The starting design was an 83-residue minibinder directed at a DUF86 domain-containing protein from an unclassified member of Candidatus Omnitrophota.

Target sequence: MSQEEFLNSPVSQDMAKWNFYVVAQACLDLGNHIISIKGFEMPERYEDIIAILAKEKVISDNLAKSLEGMGGFRNLIAHGYFKIDLNKLYGYLRKTKNIKKFLERIDSYL

Starting binder sequence: SMTVDLTILLIDIFEAGDSPEYKIITMLIANYLEGGDKGAKKIQEAFPDKMPSVIKALEDFAKETGSKGAKIFLKIIRRVAQQ

Computed backbone of the complex, before any changes:
Amino acid sequence: MSQEEFLNSPVSQDMAKWNFYVVAQACLDLGNHIISIKGFEMPERYEDIIAILAKEKVISDNLAKSLEGMGGFRNLIAHGYFKIDLNKLYGYLRKTKNIKKFLERIDSYL
Amino acid sequence: SMTVDLTILLIDIFEAGDSPEYKIITMLIANYLEGGDKGAKKIQEAFPDKMPSVIKALEDFAKETGSKGAKIFLKIIRRVAQQ
Repeated sequence: MSQEEFLNSPVSQDMAKWNFYVVAQACLDLGNHIISIKGFEMPERYEDIIAILAKEKVISDNLAKSLEGMGGFRNLIAHGYFKIDLNKLYGYLRKTKNIKKFLERIDSYL
Repeated sequence: SMTVDLTILLIDIFEAGDSPEYKIITMLIANYLEGGDKGAKKIQEAFPDKMPSVIKALEDFAKETGSKGAKIFLKIIRRVAQQ
């Protein structure tokens, strides 16, 4: 789906918000679980999880940078913020390969 | 792990398109991850008339893609339906 098609499709936008929210929540929960079982410094906020995993070399700095902001954007969606930046949302949809790479790295630690 | 496989399935379902069946599959996976069999059962009971088409859609997806997550989740939702 092109960016133009996405911006003109409220149904596709709602699907993307839902899927991103569920996927981001799962990623952050899995990351937090790794932090707990490995005894890393516990995060104060969900948005800190990705940075901690990079600091501890569970994921590469490049992968962490590609997923930067995922926790913050998930929080905006969770709080019912109806004026979500649709260009930013579309940008996250194009990062699905990197999200899968993150999940595969996490799986190797479980 | 099962959690990783099912989360990858969510991404793959989203990339495949949007349909009523895929929305229900998303709800099933999300609620299963949170509450196990009871979470999945809640969604099945909310959409009883849709479950045959939902199962068919997931079967077709597993056959077409070879998705490990789809094969695992088919077993889960079939087992839960028998409870």

All structures and binding changes described here were computed, and none was measured. The binder's first helix laid V4, T7, I8, L10, I11 and F14 across a largely nonpolar, helical face of the target that included V22, V23, L30, L93 and L103. Its acidic D12 and E15 paired with target K100, while its second helix rested against target M15, W18 and V22. Each round edited the baseline, the best design up to that point, and was compared with it.

## Round 1: D5R

Binder D5, in the first helix, lay close to the like charge of target D107. As a result of D5R, predicted affinity was gained, and this design became the baseline. The arginine formed salt bridges with target E104 and D107, so the gain probably came from relieving repulsion and adding attraction at this acidic patch.

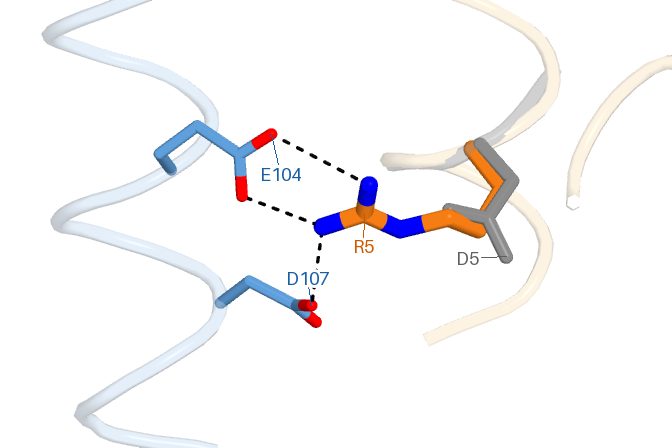
D5R beside target E104 and D107, with the old side chain gray, the new one orange and target residues blue. Each close-up shows one of several predicted models, with close polar atoms joined by dashes; the text follows the consensus of the predictions, so the two can differ.

## Round 2: R5K/I8M/A30R

Binder R5 bridged the acidic pair, I8 touched target K100, L103 and E104, and A30, in the second helix, met target W18 and V22. Modelled binding was evaluated for R5K/I8M/A30R and proved weaker. M8 and R30 kept their partners, and R30 added a hydrogen bond to target N19, but K5 only grazed target D107. The shorter lysine may have contributed, although it was not tested alone.

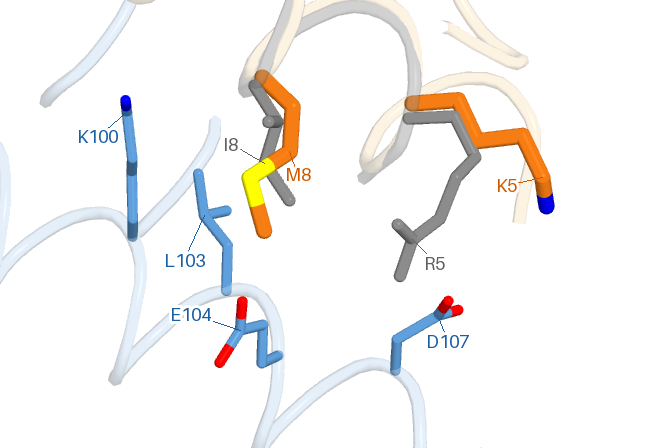
I8M and R5K near target K100, L103, E104 and D107.

## Round 3: K23I

Binder K23, in the second helix, leaned on target M15. Following K23I, predicted binding was essentially unaltered, and the baseline stood. Isoleucine made the same contact, suggesting that the lysine's carbon chain mattered more here than its charge.

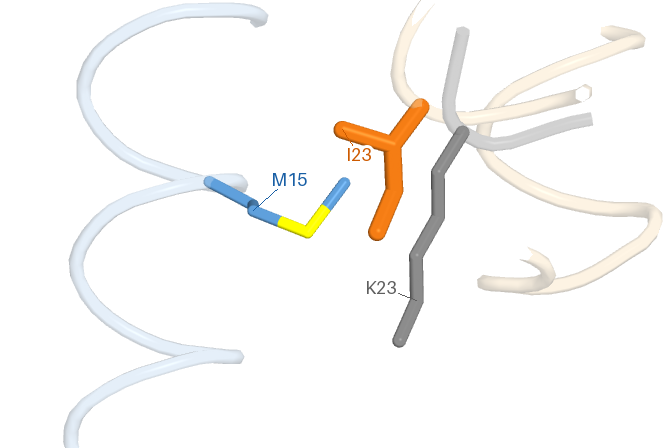
K23I next to target M15.

## Round 4: S1R/T26I/M27W

The backbone of binder S1 hydrogen-bonded to target D107, while T26 brushed target M15 and N19, and M27 brushed target W18. According to the prediction, S1R/T26I/M27W left the binder holding the target far less tightly. R1 bonded to the backbone of target L110 instead, I26 met target M15, and W27 found no stable partner. Binder L10 also lost target V23, hinting that the added bulk disturbed the fit.

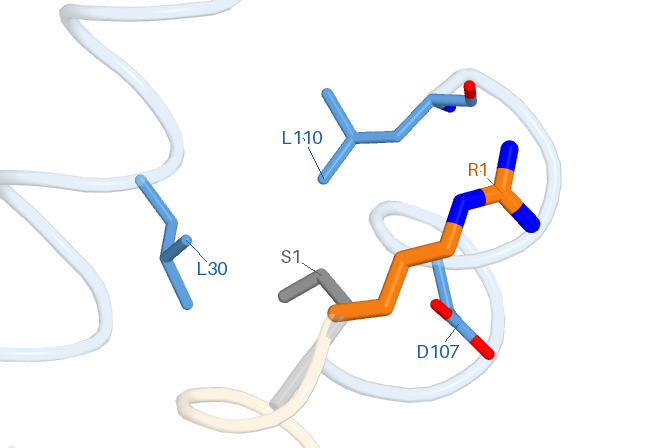
S1R near target L30, D107 and L110.

## Round 5: S1H/R5E/I8L

This round changed binder S1 and R5, both engaged with target D107, and I8, which lay against target K100, L103 and E104. With S1H/R5E/I8L, computed affinity went down. H1 kept the backbone bond and touched target L110, while L8 lost target E104. E5 again placed a negative charge beside target D107, the likeliest cause in view of round 1.

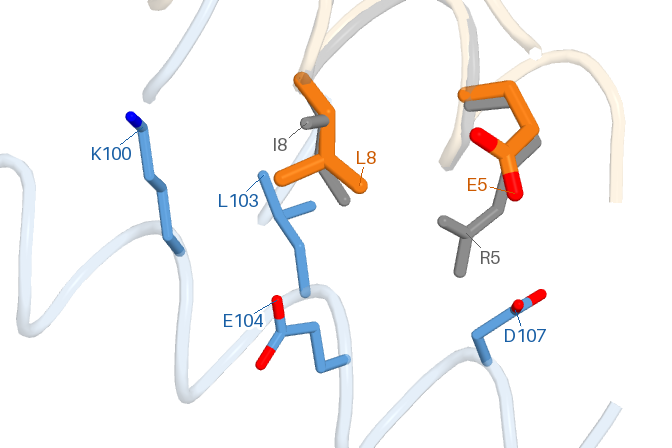
I8L and R5E near target K100, L103, E104 and D107.

## Round 6: T26N/N31D

In the second helix, binder T26 made only glancing contact with target M15 and N19, and N31 rested on target W18. As a result of T26N/N31D, predicted affinity rose, and both edits were carried forward. N26 hydrogen-bonded to target N19, whereas D31 scarcely reached target W18 and binder E15 lost its salt bridge. The pairing of two amides plausibly explained the gain, though neither edit was isolated.

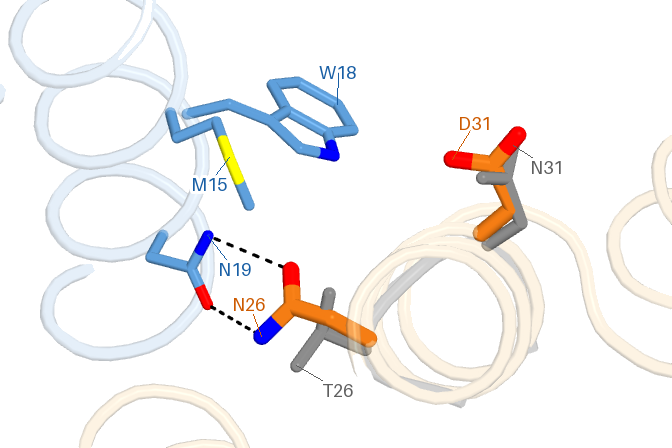
T26N and N31D near target M15, W18 and N19.

## Round 7: A40V

Binder A40, in the third helix, had no lasting contact with the target. When modelled, A40V neither helped nor hurt binding appreciably, and it was not kept. Valine was equally out of reach, which probably explained the indifference.

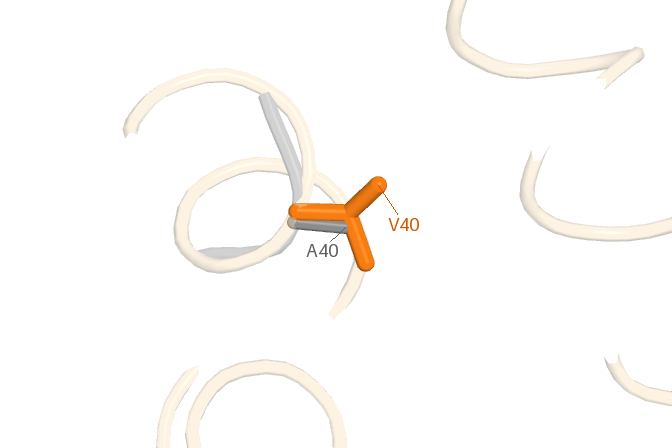
A40V, with no target residue close enough to be drawn.

## Round 8: V4T/R5V/A30K

Binder V4 sat against target L30, L103 and D107, R5 held its salt bridges, and A30 touched target W18 and V22. Following V4T/R5V/A30K, predicted binding was greatly reduced. T4 gained a hydrogen bond to target D107 but lost target L30, V5 made no steady contact, and K30 lost target W18. Binder L10, I11 and N26 also gave up contacts, suggesting a loosening across both helices.

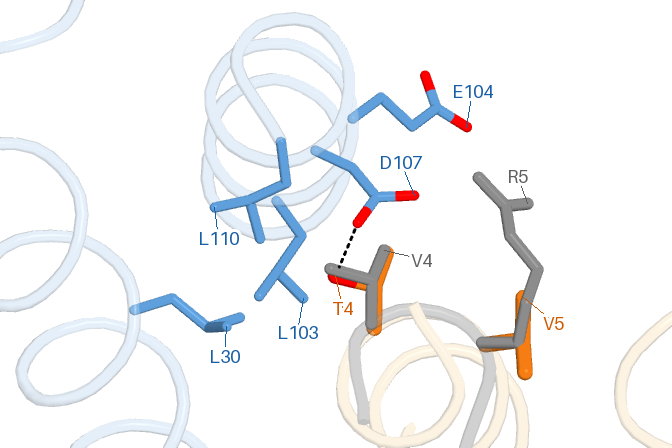
V4T and R5V near target L30, L103, E104 and D107.

## Round 9: R5I/D12E/F14L

Binder R5 and D12 formed salt bridges, the latter with target K100, while F14 covered target M15, A16, N19 and L93. R5I/D12E/F14L was expected to leave the binder less tightly bound. Neither I5 nor E12 held a partner, and L14 retained only target N19. Binder E15 regained target K100, but this apparently could not offset the losses in charge pairing and packing.

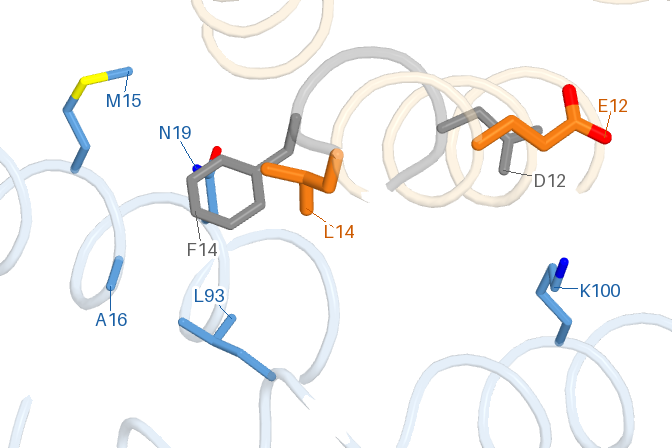
F14L and D12E near target M15, A16, N19, L93 and K100.

## Round 10: V4I/K23S

Binder V4 contacted target L30, L103 and D107, and K23 contacted target M15. For V4I/K23S, computed affinity fell. I4 additionally reached target I106, but neighboring binder T3 lost target L30, and S23 no longer touched the target. Either crowding at position 4 or the shortened side chain at 23 could have been responsible.

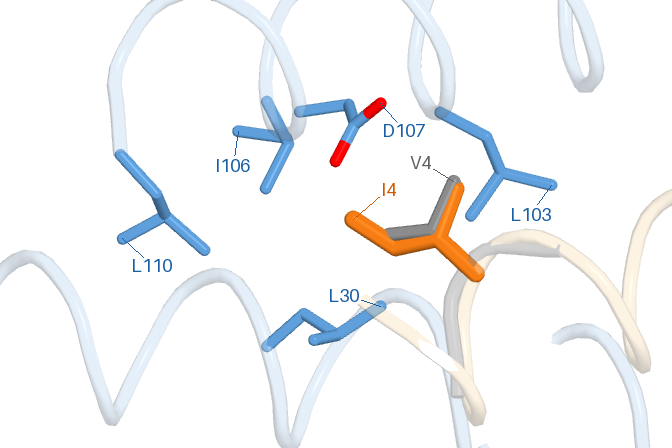
V4I near target L30, L103, I106 and D107.

## Round 11: R5M/E15Q/D31N

Binder R5 paired with target E104 and D107, E15 hydrogen-bonded to target T96, and D31 skimmed target W18. As a result of R5M/E15Q/D31N, some predicted affinity was lost. M5 had no stable partner, Q15 shifted its hydrogen bond to the backbone of target L93, and N31 settled on target W18 as binder E34 left it. Methionine's inability to engage the acids may have contributed.

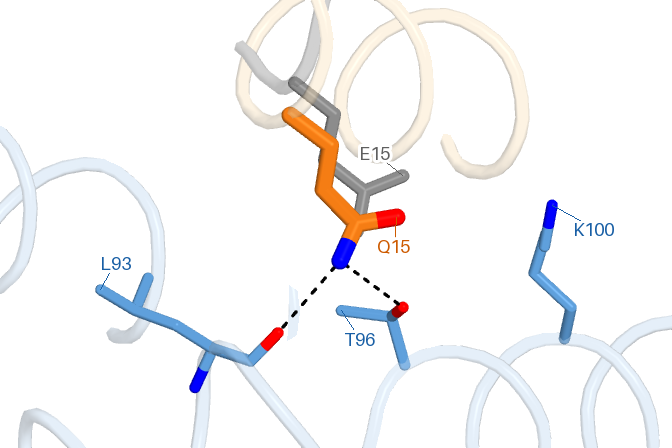
E15Q near target L93, T96 and K100.

## Round 12: T3K/F14Y/E34M

Binder T3 touched target L30, F14 spanned target M15, A16, N19 and L93, and E34, in the second helix, lay on target W18 and V22. Modelled binding was evaluated for T3K/F14Y/E34M and proved stronger, making this the baseline. K3 added target A26 and a salt bridge to target D29, while Y14 and M34 kept their predecessors' partners. The new charge pair and the better match of methionine to a nonpolar surface were both plausible contributors.

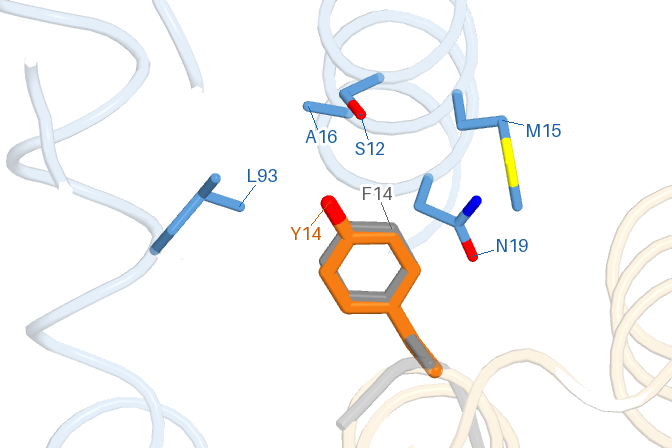
F14Y near target M15, A16, N19 and L93.

## Round 13: I8V

Binder I8 lay against target K100, L103 and E104. Following I8V, predicted binding was about the same, and isoleucine was retained. The smaller valine lost only target E104, so that contact appeared to count for little.

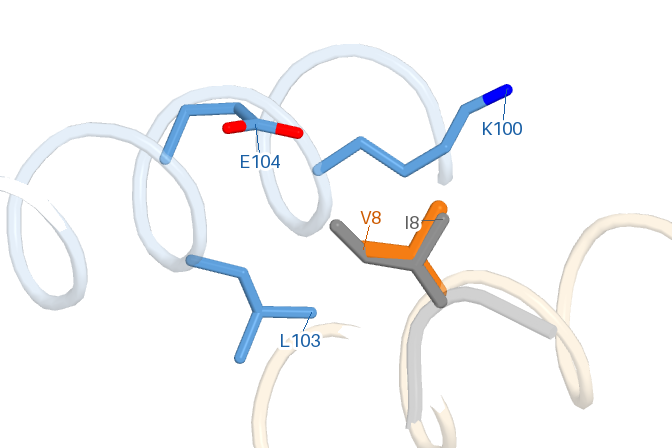
I8V near target K100, L103 and E104.

## Round 14: L10Y/E15M/A30G

Binder L10 touched target V22 and V23, E15 bonded to target T96, and A30 met target W18 and V22. L10Y/E15M/A30G was predicted to leave the binder about as tightly bound, and the baseline stayed. Y10 extended to target N19, the methionine touched target T96 without a hydrogen bond, and G30 barely reached target V22. Small gains and losses may have cancelled.

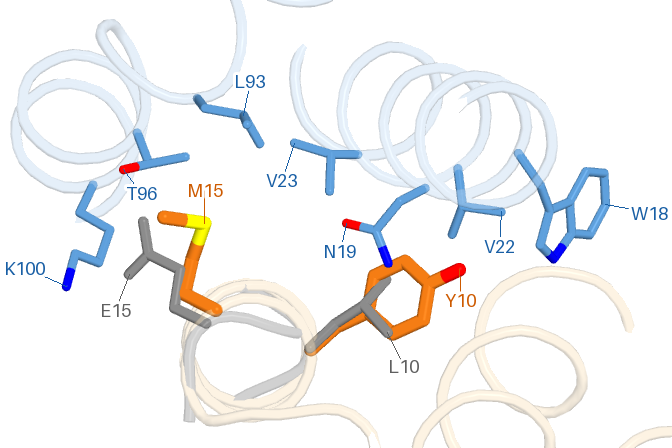
L10Y and E15M near target N19, V22, V23 and T96.

## Round 15: V4M/L33V

Binder V4 packed against target L30, L103 and D107, and L33, in the second helix, against target V22. With V4M/L33V, computed affinity declined. V33 kept its partner, but M4 lost target L30 and the adjacent binder R5 lost both salt bridges. The longer methionine may have shifted this end of the helix.

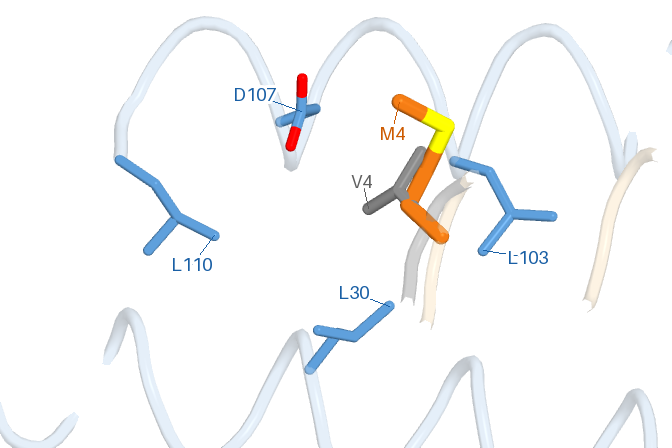
V4M near target L30, L103 and D107.

## Round 16: R5H/D31N

Binder R5 bridged target E104 and D107, and D31 lightly touched target W18. As a result of R5H/D31N, predicted affinity was neither clearly gained nor lost, and the baseline was kept. H5 only grazed target D107, and N31 remained marginal. The contacts did not explain this tolerance, which cautioned against blaming earlier losses solely on the missing salt bridges.

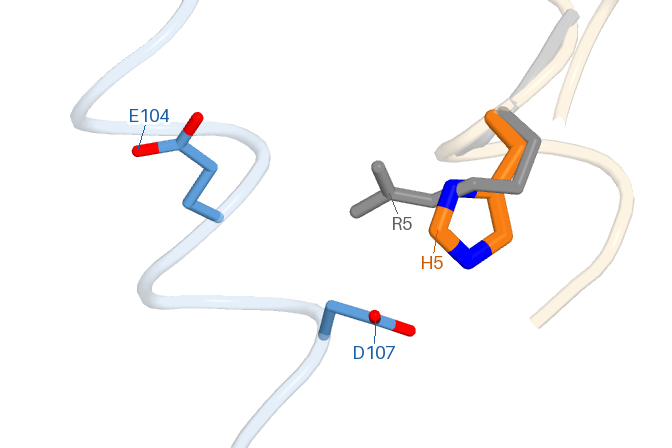
R5H beside target E104 and D107.

## Round 17: Y14V/A30I

Binder Y14 covered target M15, A16, N19 and L93, and A30 touched target W18 and V22. In the model, Y14V/A30I hurt binding. I30 preserved both contacts, whereas V14 hardly reached even target N19. As with leucine in round 9, a smaller side chain seemed unable to fill the space occupied by the aromatic ring.

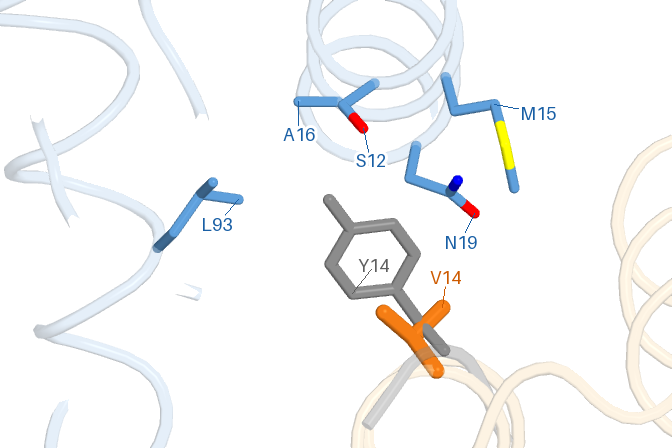
Y14V near target M15, A16, N19 and L93.

## Round 18: N26Q/D31E/L33F

Binder N26 bonded to target N19, D31 brushed target W18, and L33 rested on target V22. Following N26Q/D31E/L33F, predicted binding was reduced. Q26 kept the hydrogen bond and added target M15, E31 stayed peripheral, and F33 added target A26. Binder M34 lost target V22, perhaps displaced by the ring, but the contacts otherwise offered little explanation.

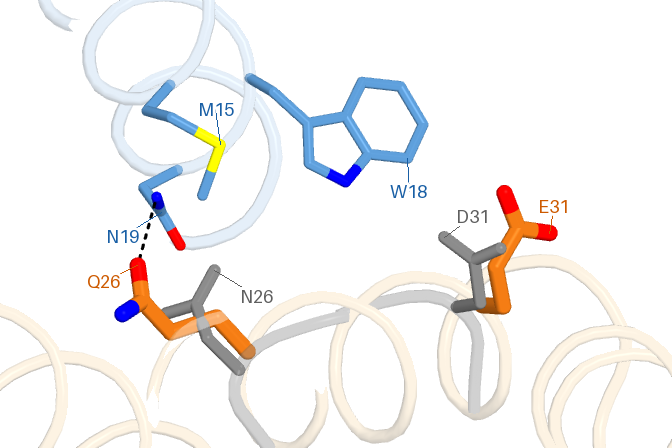
N26Q and D31E near target M15, W18 and N19.

## Round 19: I11W/N26R/M34L

Binder I11 nestled among target V23, T96, I99 and K100, N26 bonded to target N19, and M34 touched target W18 and V22. I11W/N26R/M34L was expected to leave the binder far less tightly bound. W11 reached target F20 and L93 but lost target K100, R26 made no hydrogen bond, and L34 lost target W18. Tryptophan may have been too large for this central site, compounding the losses along the second helix.

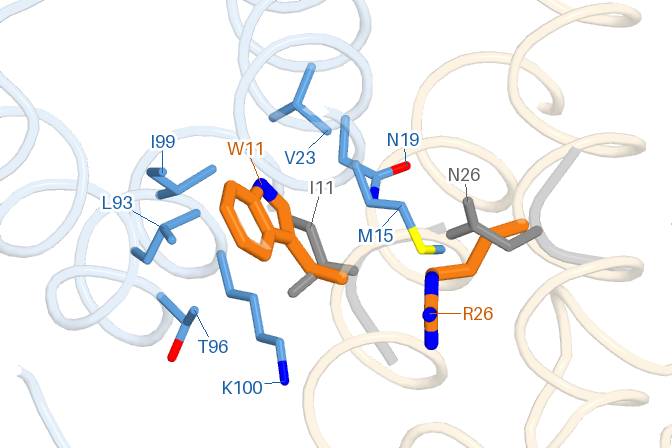
I11W and N26R near target N19, V23, L93, T96, I99 and K100.

## The final design

The best design was that of round 12, carrying T3K/D5R/F14Y/T26N/N31D/E34M. It had a confidently modelled interface and was predicted to bind far better than the start.

Final binder sequence: SMKVRLTILLIDIYEAGDSPEYKIINMLIADYLMGGDKGAKKIQEAFPDKMPSVIKALEDFAKETGSKGAKIFLKIIRRVAQQ

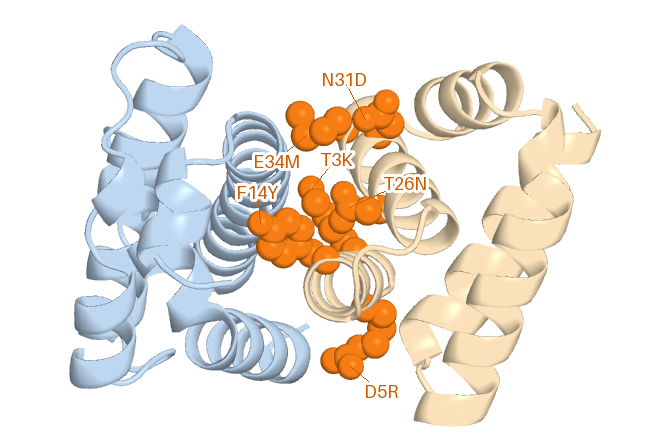
The final complex, with the target pale blue, the binder pale orange and side chains that differ from the start as orange spheres.

The predictions favored a nonpolar stripe along the binder's first helix: valine at 4, isoleucine or valine at 8, isoleucine at 11 and an aromatic ring at 14, supported by T7 and L10. Around it lay complementary charges, with K3 facing target D29, R5 facing target E104 and D107, and D12 facing target K100. Histidine at 5 was also tolerated, alongside D31N. On the second helix, the favored design used asparagine at 26 to meet target N19, and nonpolar A30, L33 and M34 to cover target W18 and V22.

The predictions argued against an acid at binder position 5. They also disfavored designs with aliphatic residues at 5 or 14, any of the tested replacements for V4, or larger residues at 11 or 26, although these were all tested in combination with other edits. Added bulk and extra contacts did not reliably improve predicted binding, and the favored design matched the target's charges while preserving the existing packing.